# Minibinder mutations against a GLPGLI family protein

The target is a GLPGLI family protein from *Pseudobacter ginsenosidimutans*.

Target sequence: MEQVKKTLLPLVFTLMVLPLLAQEPKDYHPDLTQMMKEIRTKQINHTLMNGHSVILSPMMNRKVTLTVFMKDSTKLELPYTTFRLDTALKKFCLIHTDKDKRRSDSSRSTRIYPDETVKVTRLIGGTKLITGYPVDDCWLFPEIKGKITLYTMFTDIPNDKMEVQYVRGYSFDNGPVLPWNSNEMRKIIAADRDAAALYASGEYLRAVKLFNRNARKTEGKKEE

Starting binder sequence: MSLKEQIEEQKMKLYQLAEQNNEIYDKAEDDPDNKEYKKEYERIEKEIDEANVILHKLMEALQ

The predicted pose of the binder on its target:
């Protein structure tokens, strides 16, 4: 990374444009972009995925800033935005609140539905980009990433609030995104004895994280 | 009652809780110092958490 200093940029401009010029593949993951394309192009059985569309979380009332990429090519940065279940349509939507308008103003709140969007993103701490892609009734976010990837309907769930019931789907290796199924996951986890023991004790999320950690170690040994 | 019917009953309960949550959230936003709305919001969230667990267990049994 010391090669960046040799680009002859002014020190101040180097700091402001370094991420753009450096465009380091390891911090921006094309694999995530490719994975989300696979979600969009793979057959997802919407009936099975809809079986979890009503799972609610306190995180849906958490106000977040999202970048929303609309199908009409507009890009919106929406602060003070929450996920809400539209009970009439049985779909999650985004509720954006315009804090500059009075609470009695009916135009203070706007709704955006998944089928109006190409994707939504959340940038956490200036460096961690989380991308959600629309399915029929919600957005899917890869909240746990690795050889096993777990997808939720809500982004940036705190570790102490993350529960298995919020997992909507999973993928294994380069496989398709499938609806969450604890029995099928058990078969995958069985390849790692320590992870399988955690899984058998009911520690599903810890088991997946351990499986992924061990898989990374095995890949590191092969690359040595 | 069949497993499928139990699942649909629990989904309907969650939709009703979602409506209550939406209403109380809006009321609490309009009157943020109202301790009764805050207490009602917390009660509804607890019921949602309990219903989520039940629905998840029913869906697991279906698999």
């Amino acid at each position: 990374m010391e090669q960046v200093k040799k680009t002859l940029l002014p020190l101040v401009f180097t700091l402001m444009v370094l991420p753009l010029l450096a465009q380091e593949p390891k911090d921006y993951h094309p694999d995530l972009t490719q994975m989300m394309k696979e979600i969009r192009t793979k057959q997802i059985n919407h009936t099975l995925m809809n079986g979890h569309s009503v799972i609610l979380s306190p995180m849906m009332n958490r106000k977040v800033t999202l970048t929303v990429f609309m199908k009409d090519s507009t890009k919106l940065e929406l602060p003070y935005t929450t996920f809400r279940l539209d009970t009439a349509l049985k779909k999650f939507c985004l509720i954006h609140t315009d804090k500059d308008k009075r609470r009695s103003d009916s135009s203070r709140s706007t709704r955006i539905y998944p089928d109006e969007t190409v994707k939504v993103t959340r940038l956490i701490g200036g460096t961690k980009l989380i991308t959600g892609y629309p399915v029929d009734d919600c957005w899917l976010f890869p909240e746990i990433k690795g050889k096993i990837t777990l997808y939720t309907m809500f982004t940036d769930i705190p570790n102490d609030k993350m529960e298995v019931q919020y997992v909507r789907g999973y993928s294994f290796d380069n496989g398709p995104v499938l609806p969450w199924n604890s029995n099928e996951m058990r078969k995958i986890i069985a390849a790692d004895r320590d992870a399988a023991a955690l899984y058998a004790s009911g520690e599903y999320l810890r088991a997946v994280k351990l499986f992924n950690r061990n898989a990374r170690k095995t890949e590191g040994k092969k690359e040595e | 009652m069949s497993l499928k019917e139990q699942i649909e009953e629990q989904k309907m309960k969650l939709y009703q809780l979602a409506e209550q949550n939406n209403e109380i959230y809006d009321k609490a936003e309009d009157d943020p110092d109202n301790k009764e709305y805050k207490k009602e919001y917390e009660r509804i969230e607890k019921e949602i958490d309990e219903a989520n667990v039940i629905l998840h267990k029913l869906m697991e049994a279906l698999q």

All structures and binding outcomes described here are predicted computationally rather than measured.

## 1. L14F/A18I

L14F/A18I ranks far lower than the starting design, which serves as the baseline. Both positions lie on the binder's first helix, where L14 rests against target V54 and L56, and A18 against target L56. The candidate cannot be placed reliably on the target. This hydrophobic patch may lack room for larger side chains, although neither mutation can be blamed individually.

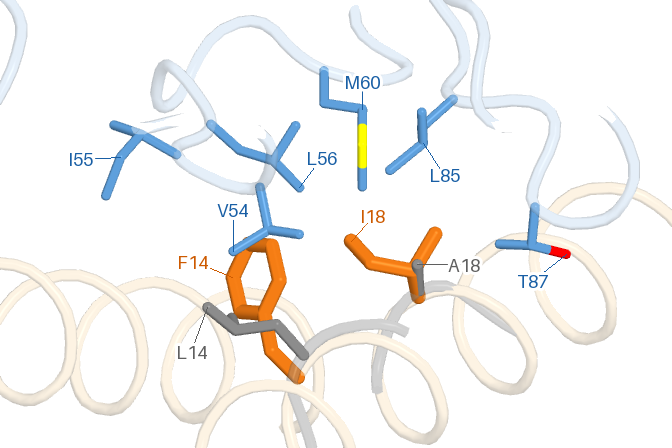
L14F/A18I near target V54, L56 and L85, with old side chains in gray, new ones in orange and target residues in blue. These views use one predicted model apiece and draw its polar contacts as dashes; the text counts only contacts that most of the models share.

## 2. E29Y

E29Y is predicted to weaken binding greatly. In the baseline, E29 on the first helix forms a salt bridge with target K63, and its backbone hydrogen-bonds to target R103. With tyrosine, the binding geometry becomes uncertain, plausibly because a neutral ring cannot replace a carboxylate at this positively charged patch.

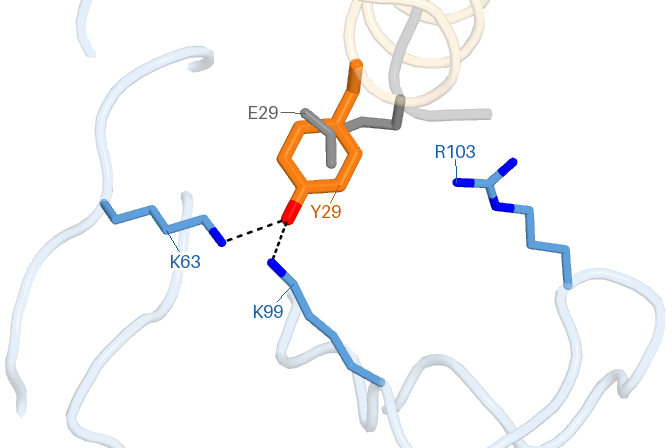
E29Y with target K63, K99 and R103.

## 3. N52F

With N52F, the modelled interface deteriorates sharply. N52, on the binder's second helix, hydrogen-bonds to the backbone of target L56. A phenylalanine side chain cannot make that bond and may be too bulky here, but the candidate yields no dependable complex in which to check either explanation.

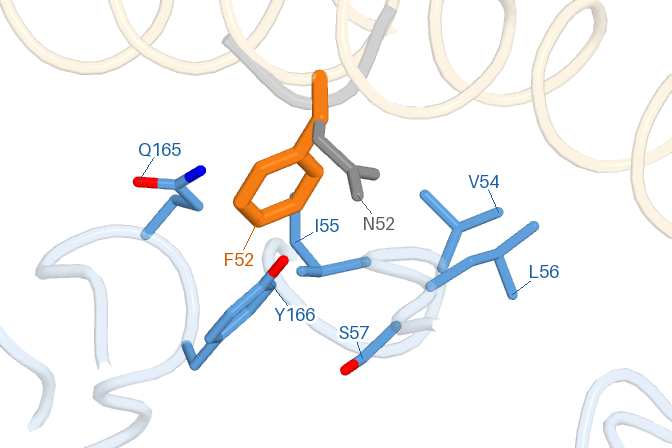
N52F, overlaid on the baseline pose, with target V54, I55, L56, Q165 and Y166.

## 4. D30S/E60R

D30S/E60R comes out far behind in the prediction. Binder D30, on the first helix, only grazes target R103, whereas E60, on the second, hydrogen-bonds to target S182. The pair removes negative charge at both sites and adds a positive one. No reliable binding mode emerges, and this candidate alone cannot separate the two effects.

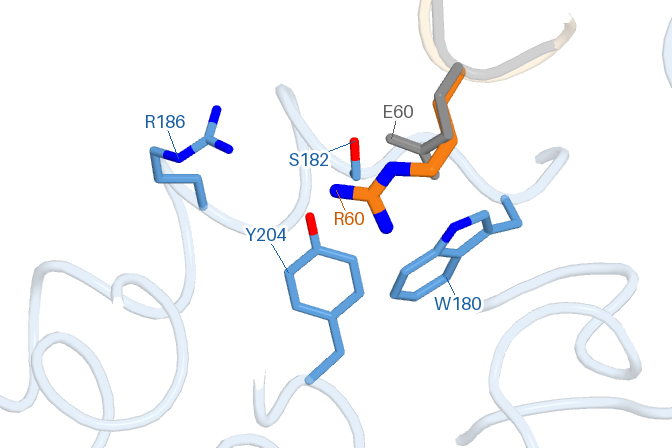
E60R, overlaid on the baseline pose, with target W180, S182, R186 and Y204.

## 5. Y15R/V53T

Y15R/V53T ranks much lower than the baseline. Y15, on the first helix, lies against target V54, L85, T87 and K90, while binder V53 has only marginal contact with target Q165. The candidate's position on the target is unresolved. Trading a well-packed ring for a positive charge near target K90 is the likelier cause, although V53T may contribute.

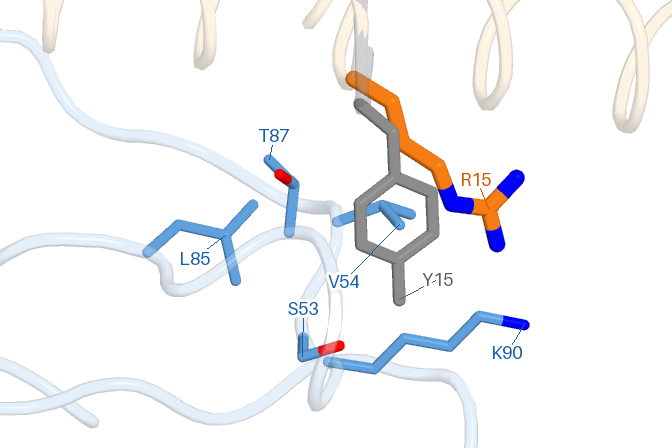
Y15R with target V54, L85, T87 and K90.

## 6. E60R

E60R alone is predicted to be severely damaging. The baseline's hydrogen bond from binder E60 to target S182 gives way to a complex too uncertain to interpret. This mutation is therefore sufficient for a loss like that of candidate 4, suggesting that a long, positively charged side chain suits the site poorly.

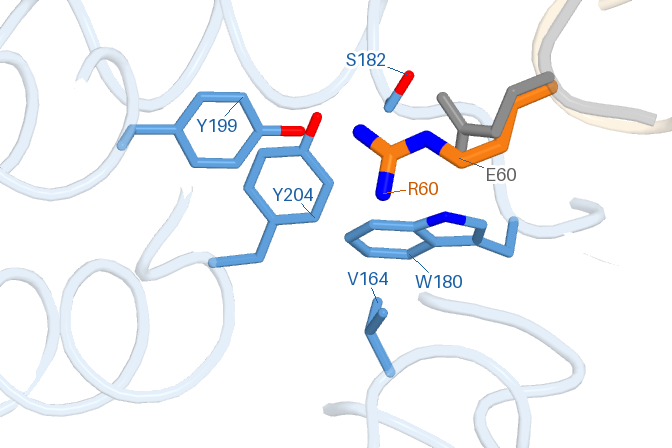
E60R, overlaid on the baseline pose, with target W180, S182 and Y204.

## 7. A18M/Y25V

The modelled interface deteriorates badly with A18M/Y25V. On the first helix, A18 sits against target L56 and Y25 against target N61, and the candidate has no well-defined placement. Methionine may crowd the first site, and valine, short and less favorable in helices, may leave the second uncovered. Both enlargements of binder A18 accompany large losses, but each comes with another mutation.

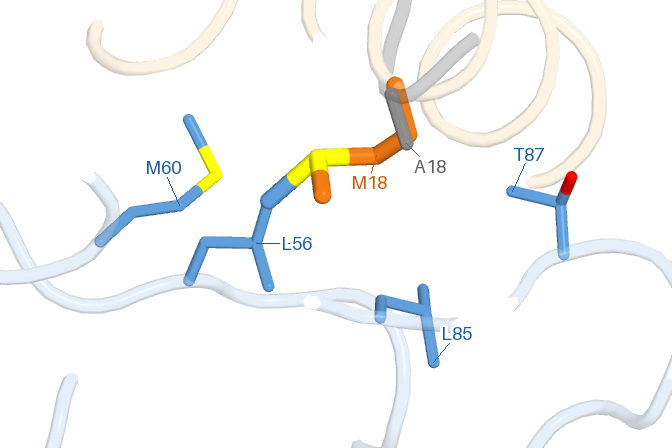
A18M with target L56, M60, L85 and T87.

## 8. N21Y/H56Q

N21Y/H56Q ranks lower. At binder position 21, a hydrogen bond to target N61 is replaced by ring packing against target M60 and N61. Binder H56 rests on target V164 and Q165, whereas glutamine only brushes these residues and target W180.

Binder Y41 also loses its hydrogen bond and packing with target N61. New contacts, including hydrogen bonds from binder Y25 to the target N61 backbone and from binder Q63 to target N181, apparently do not compensate. Either mutation could be responsible.

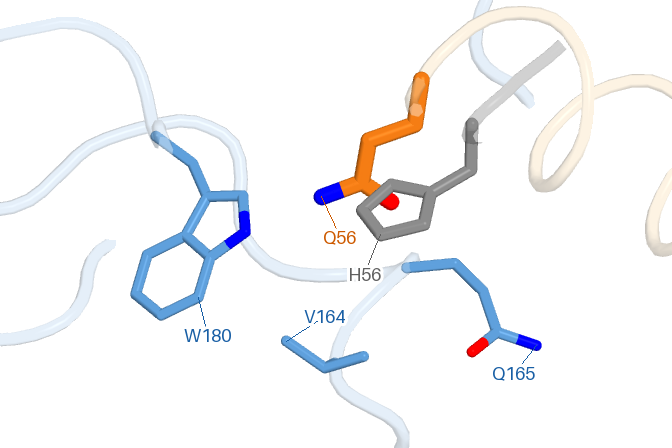
H56Q with target V164, Q165 and W180.

## 9. E60H

E60H is predicted to weaken binding. The glutamate's hydrogen bond to target S182 disappears, and histidine makes only glancing contact with target Y204, although binder Q63 gains hydrogen bonds to target S182 and N183. The ring may fit this site poorly, with a smaller penalty than arginine incurs.

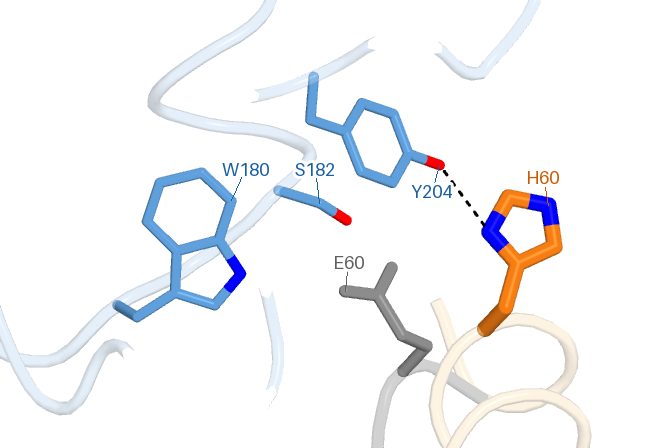
E60H with target W180, S182 and Y204.

## 10. H56F

H56F comes out ahead in the prediction and becomes the baseline. On the second helix, phenylalanine keeps the histidine's contacts with target V164 and Q165 and also reaches target W180. Binder N52 gains packing against target L56. A nonpolar ring probably complements the target's valine and tryptophan better than the more polar imidazole does.

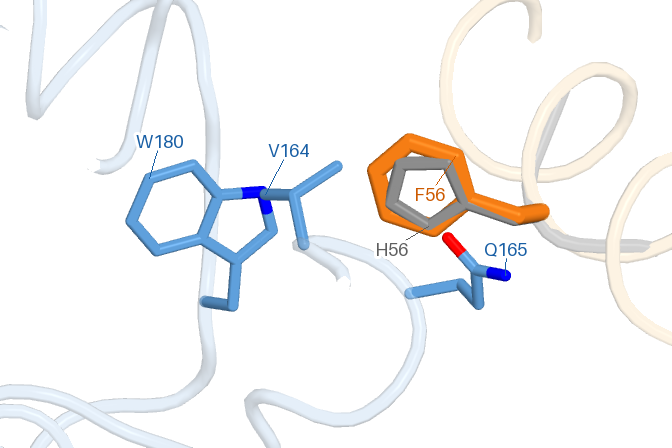
H56F with target V164, Q165 and W180.

## 11. F56W

F56W is predicted to be tolerated, ranking about level with the baseline. Tryptophan retains the packing against target V164 and Q165 but exchanges target W180 for Y204. The site appears to accept either large aromatic residue with no benefit from extra size, and binder F56 stays.

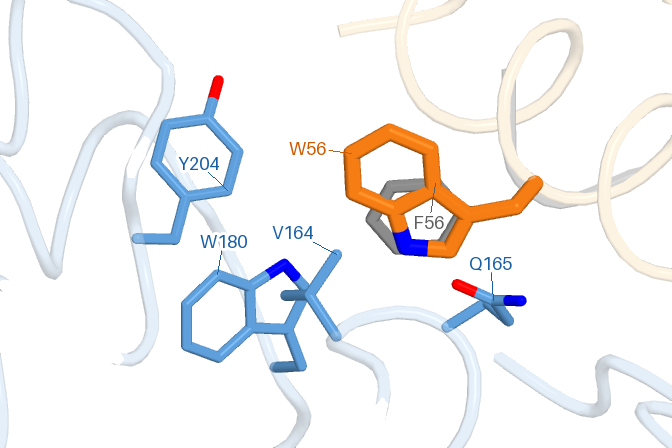
F56W with target V164, Q165, W180 and Y204.

## 12. Y41F/N52Q

With Y41F/N52Q, the modelled interface improves, and both second-helix mutations are carried forward. Binder F41 lacks the hydroxyl that bonded to target N61 and now only skims that residue. Q52 preserves the hydrogen bond to the target L56 backbone, while its packing moves from target I55 and L56 to V54, Q165 and Y166.

Elsewhere, binder D49 gains a hydrogen bond to target Y166, and binder A18 and Y25 gain packing against target L56 and T82, respectively. Binder Y15 loses contact with target T87, as does binder L55 with target I55. Glutamine plausibly helps by adding reach while keeping an amide, which the phenylalanine of candidate 3 lacks, but its effect is not isolated from Y41F.

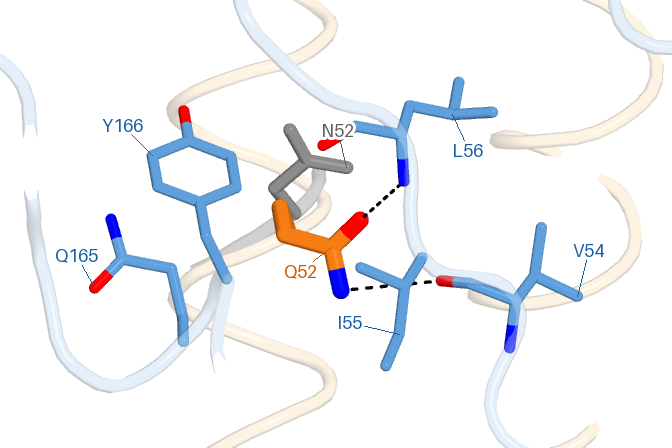
N52Q with target V54, I55, L56, Q165 and Y166.

## 13. Y15E

Y15E ranks far lower. Glutamate forms a salt bridge with target K90, but the tyrosine's packing against target L85 and K90 is lost and the binder shifts. Binder E19, Q52 and E60 lose their packing against target T87, Y166 and Y204, respectively. Together with candidate 5, this suggests that the ring helps seat the binder and that neither charge substitutes for it.

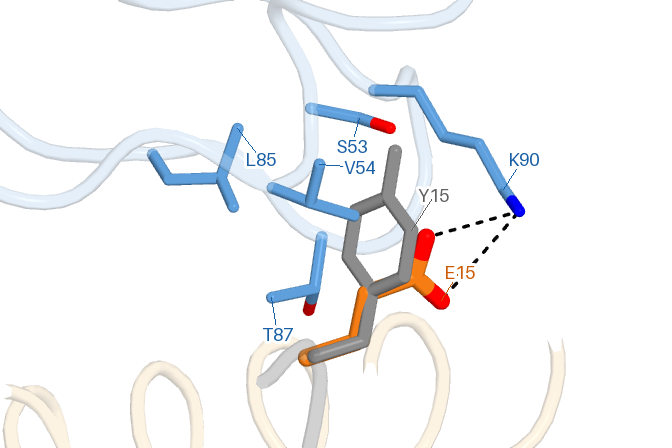
Y15E with target V54, L85, T87 and K90.

## 14. L55F

L55F leaves the ranking essentially unchanged and is not retained. Leucine on the second helix only just reaches target S53, whereas phenylalanine rests against target S53 and I55. The added contact brings no predicted benefit, perhaps because the position is peripheral.

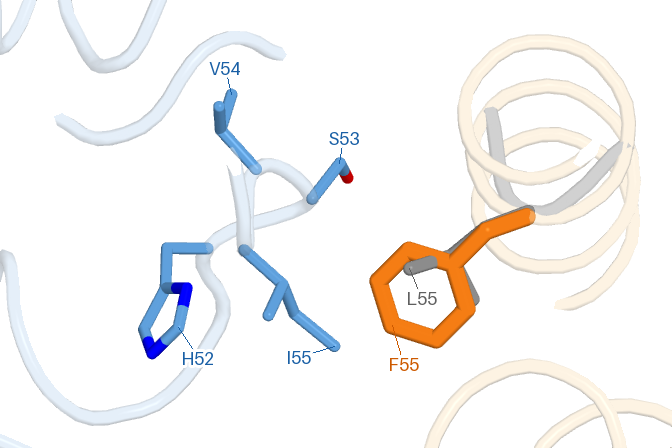
L55F with target H52, S53, V54 and I55.

## 15. E19D

E19D is predicted to be neutral, so the baseline keeps E19. Both acidic side chains hydrogen-bond to target T87 and lie against it, and binder Y15 regains contact with that threonine in the candidate. This first-helix position seems to accommodate either length.

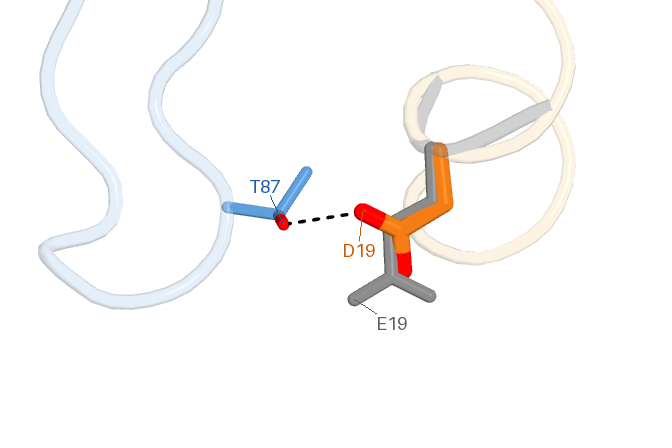
E19D with target T87.

## 16. E60L

E60L comes out about even in the prediction and is not adopted. Binder E60 now packs and hydrogen-bonds with target S182 and Y204, which leucine contacts only lightly. Binder Q63 gains a hydrogen bond to target S182, possibly compensating.

The glutamate's bonds thus appear dispensable in this baseline. The earlier penalties for arginine and histidine may reflect their shape or basic character, although those candidates derive from the starting design.

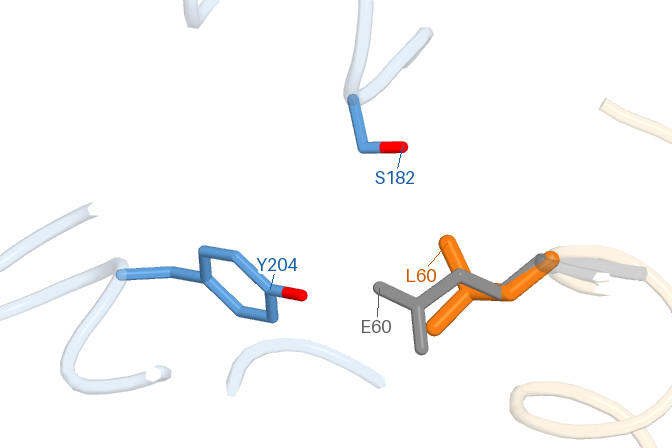
E60L with target S182 and Y204.

## 17. D49H

D49H is predicted to strengthen binding and becomes the baseline. On the second helix, the aspartate's hydrogen bond to target Y166 is replaced by one from histidine to target E163. Binder Y15 regains packing against target T87, while binder V53 loses its packing against target Q165. The gain may come from replacing a negative charge near the target's glutamate with a hydrogen-bond donor.

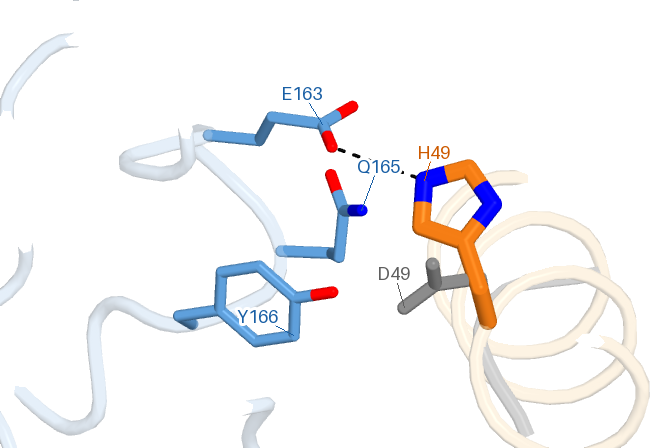
D49H with target E163, Q165 and Y166.

## Best design and target preferences

The best design carries Y41F/D49H/N52Q/H56F. It ranks far higher than the starting design, and its interface is predicted with confidence.

Final binder sequence: MSLKEQIEEQKMKLYQLAEQNNEIYDKAEDDPDNKEYKKEFERIEKEIHEAQVILFKLMEALQ

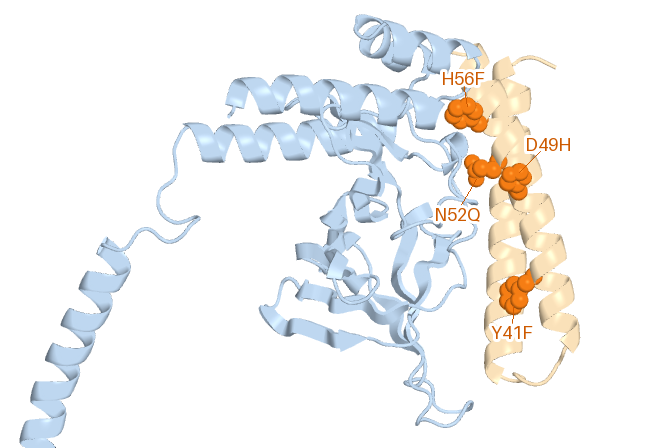
The final complex, with the target in pale blue, the binder in pale orange and side chains that differ from the start as orange spheres.

On the binder's first helix, the predictions favor keeping a hydrophobic core of L14, a small A18 and an aromatic Y15 against target V54, L56 and L85. They also favor an acidic residue at position 29, which forms salt bridges with target K63 and K99 in the final model. Binder N21 and Y25 engage target N61, and binder N22 and D26 engage target R84, though none of these is tested alone.

On the second helix, the predictions favor a large aromatic residue at position 56, against target V164, Q165 and W180 or Y204. Position 52 appears to need an amide that bonds to the target L56 backbone, with glutamine favored in combination with F41. Position 49 benefits from histidine facing target E163. Binder positions 19, 55 and 60 tolerate aspartate, phenylalanine and leucine, respectively, without gain.

The changes to avoid, by prediction, are a charged residue at binder position 15, tyrosine at 29, phenylalanine at 52, and arginine or histidine at 60. Enlarging positions 14 or 18, shortening 25, and introducing tyrosine at 21 or glutamine at 56 are also suspect, though that evidence comes only from paired mutations.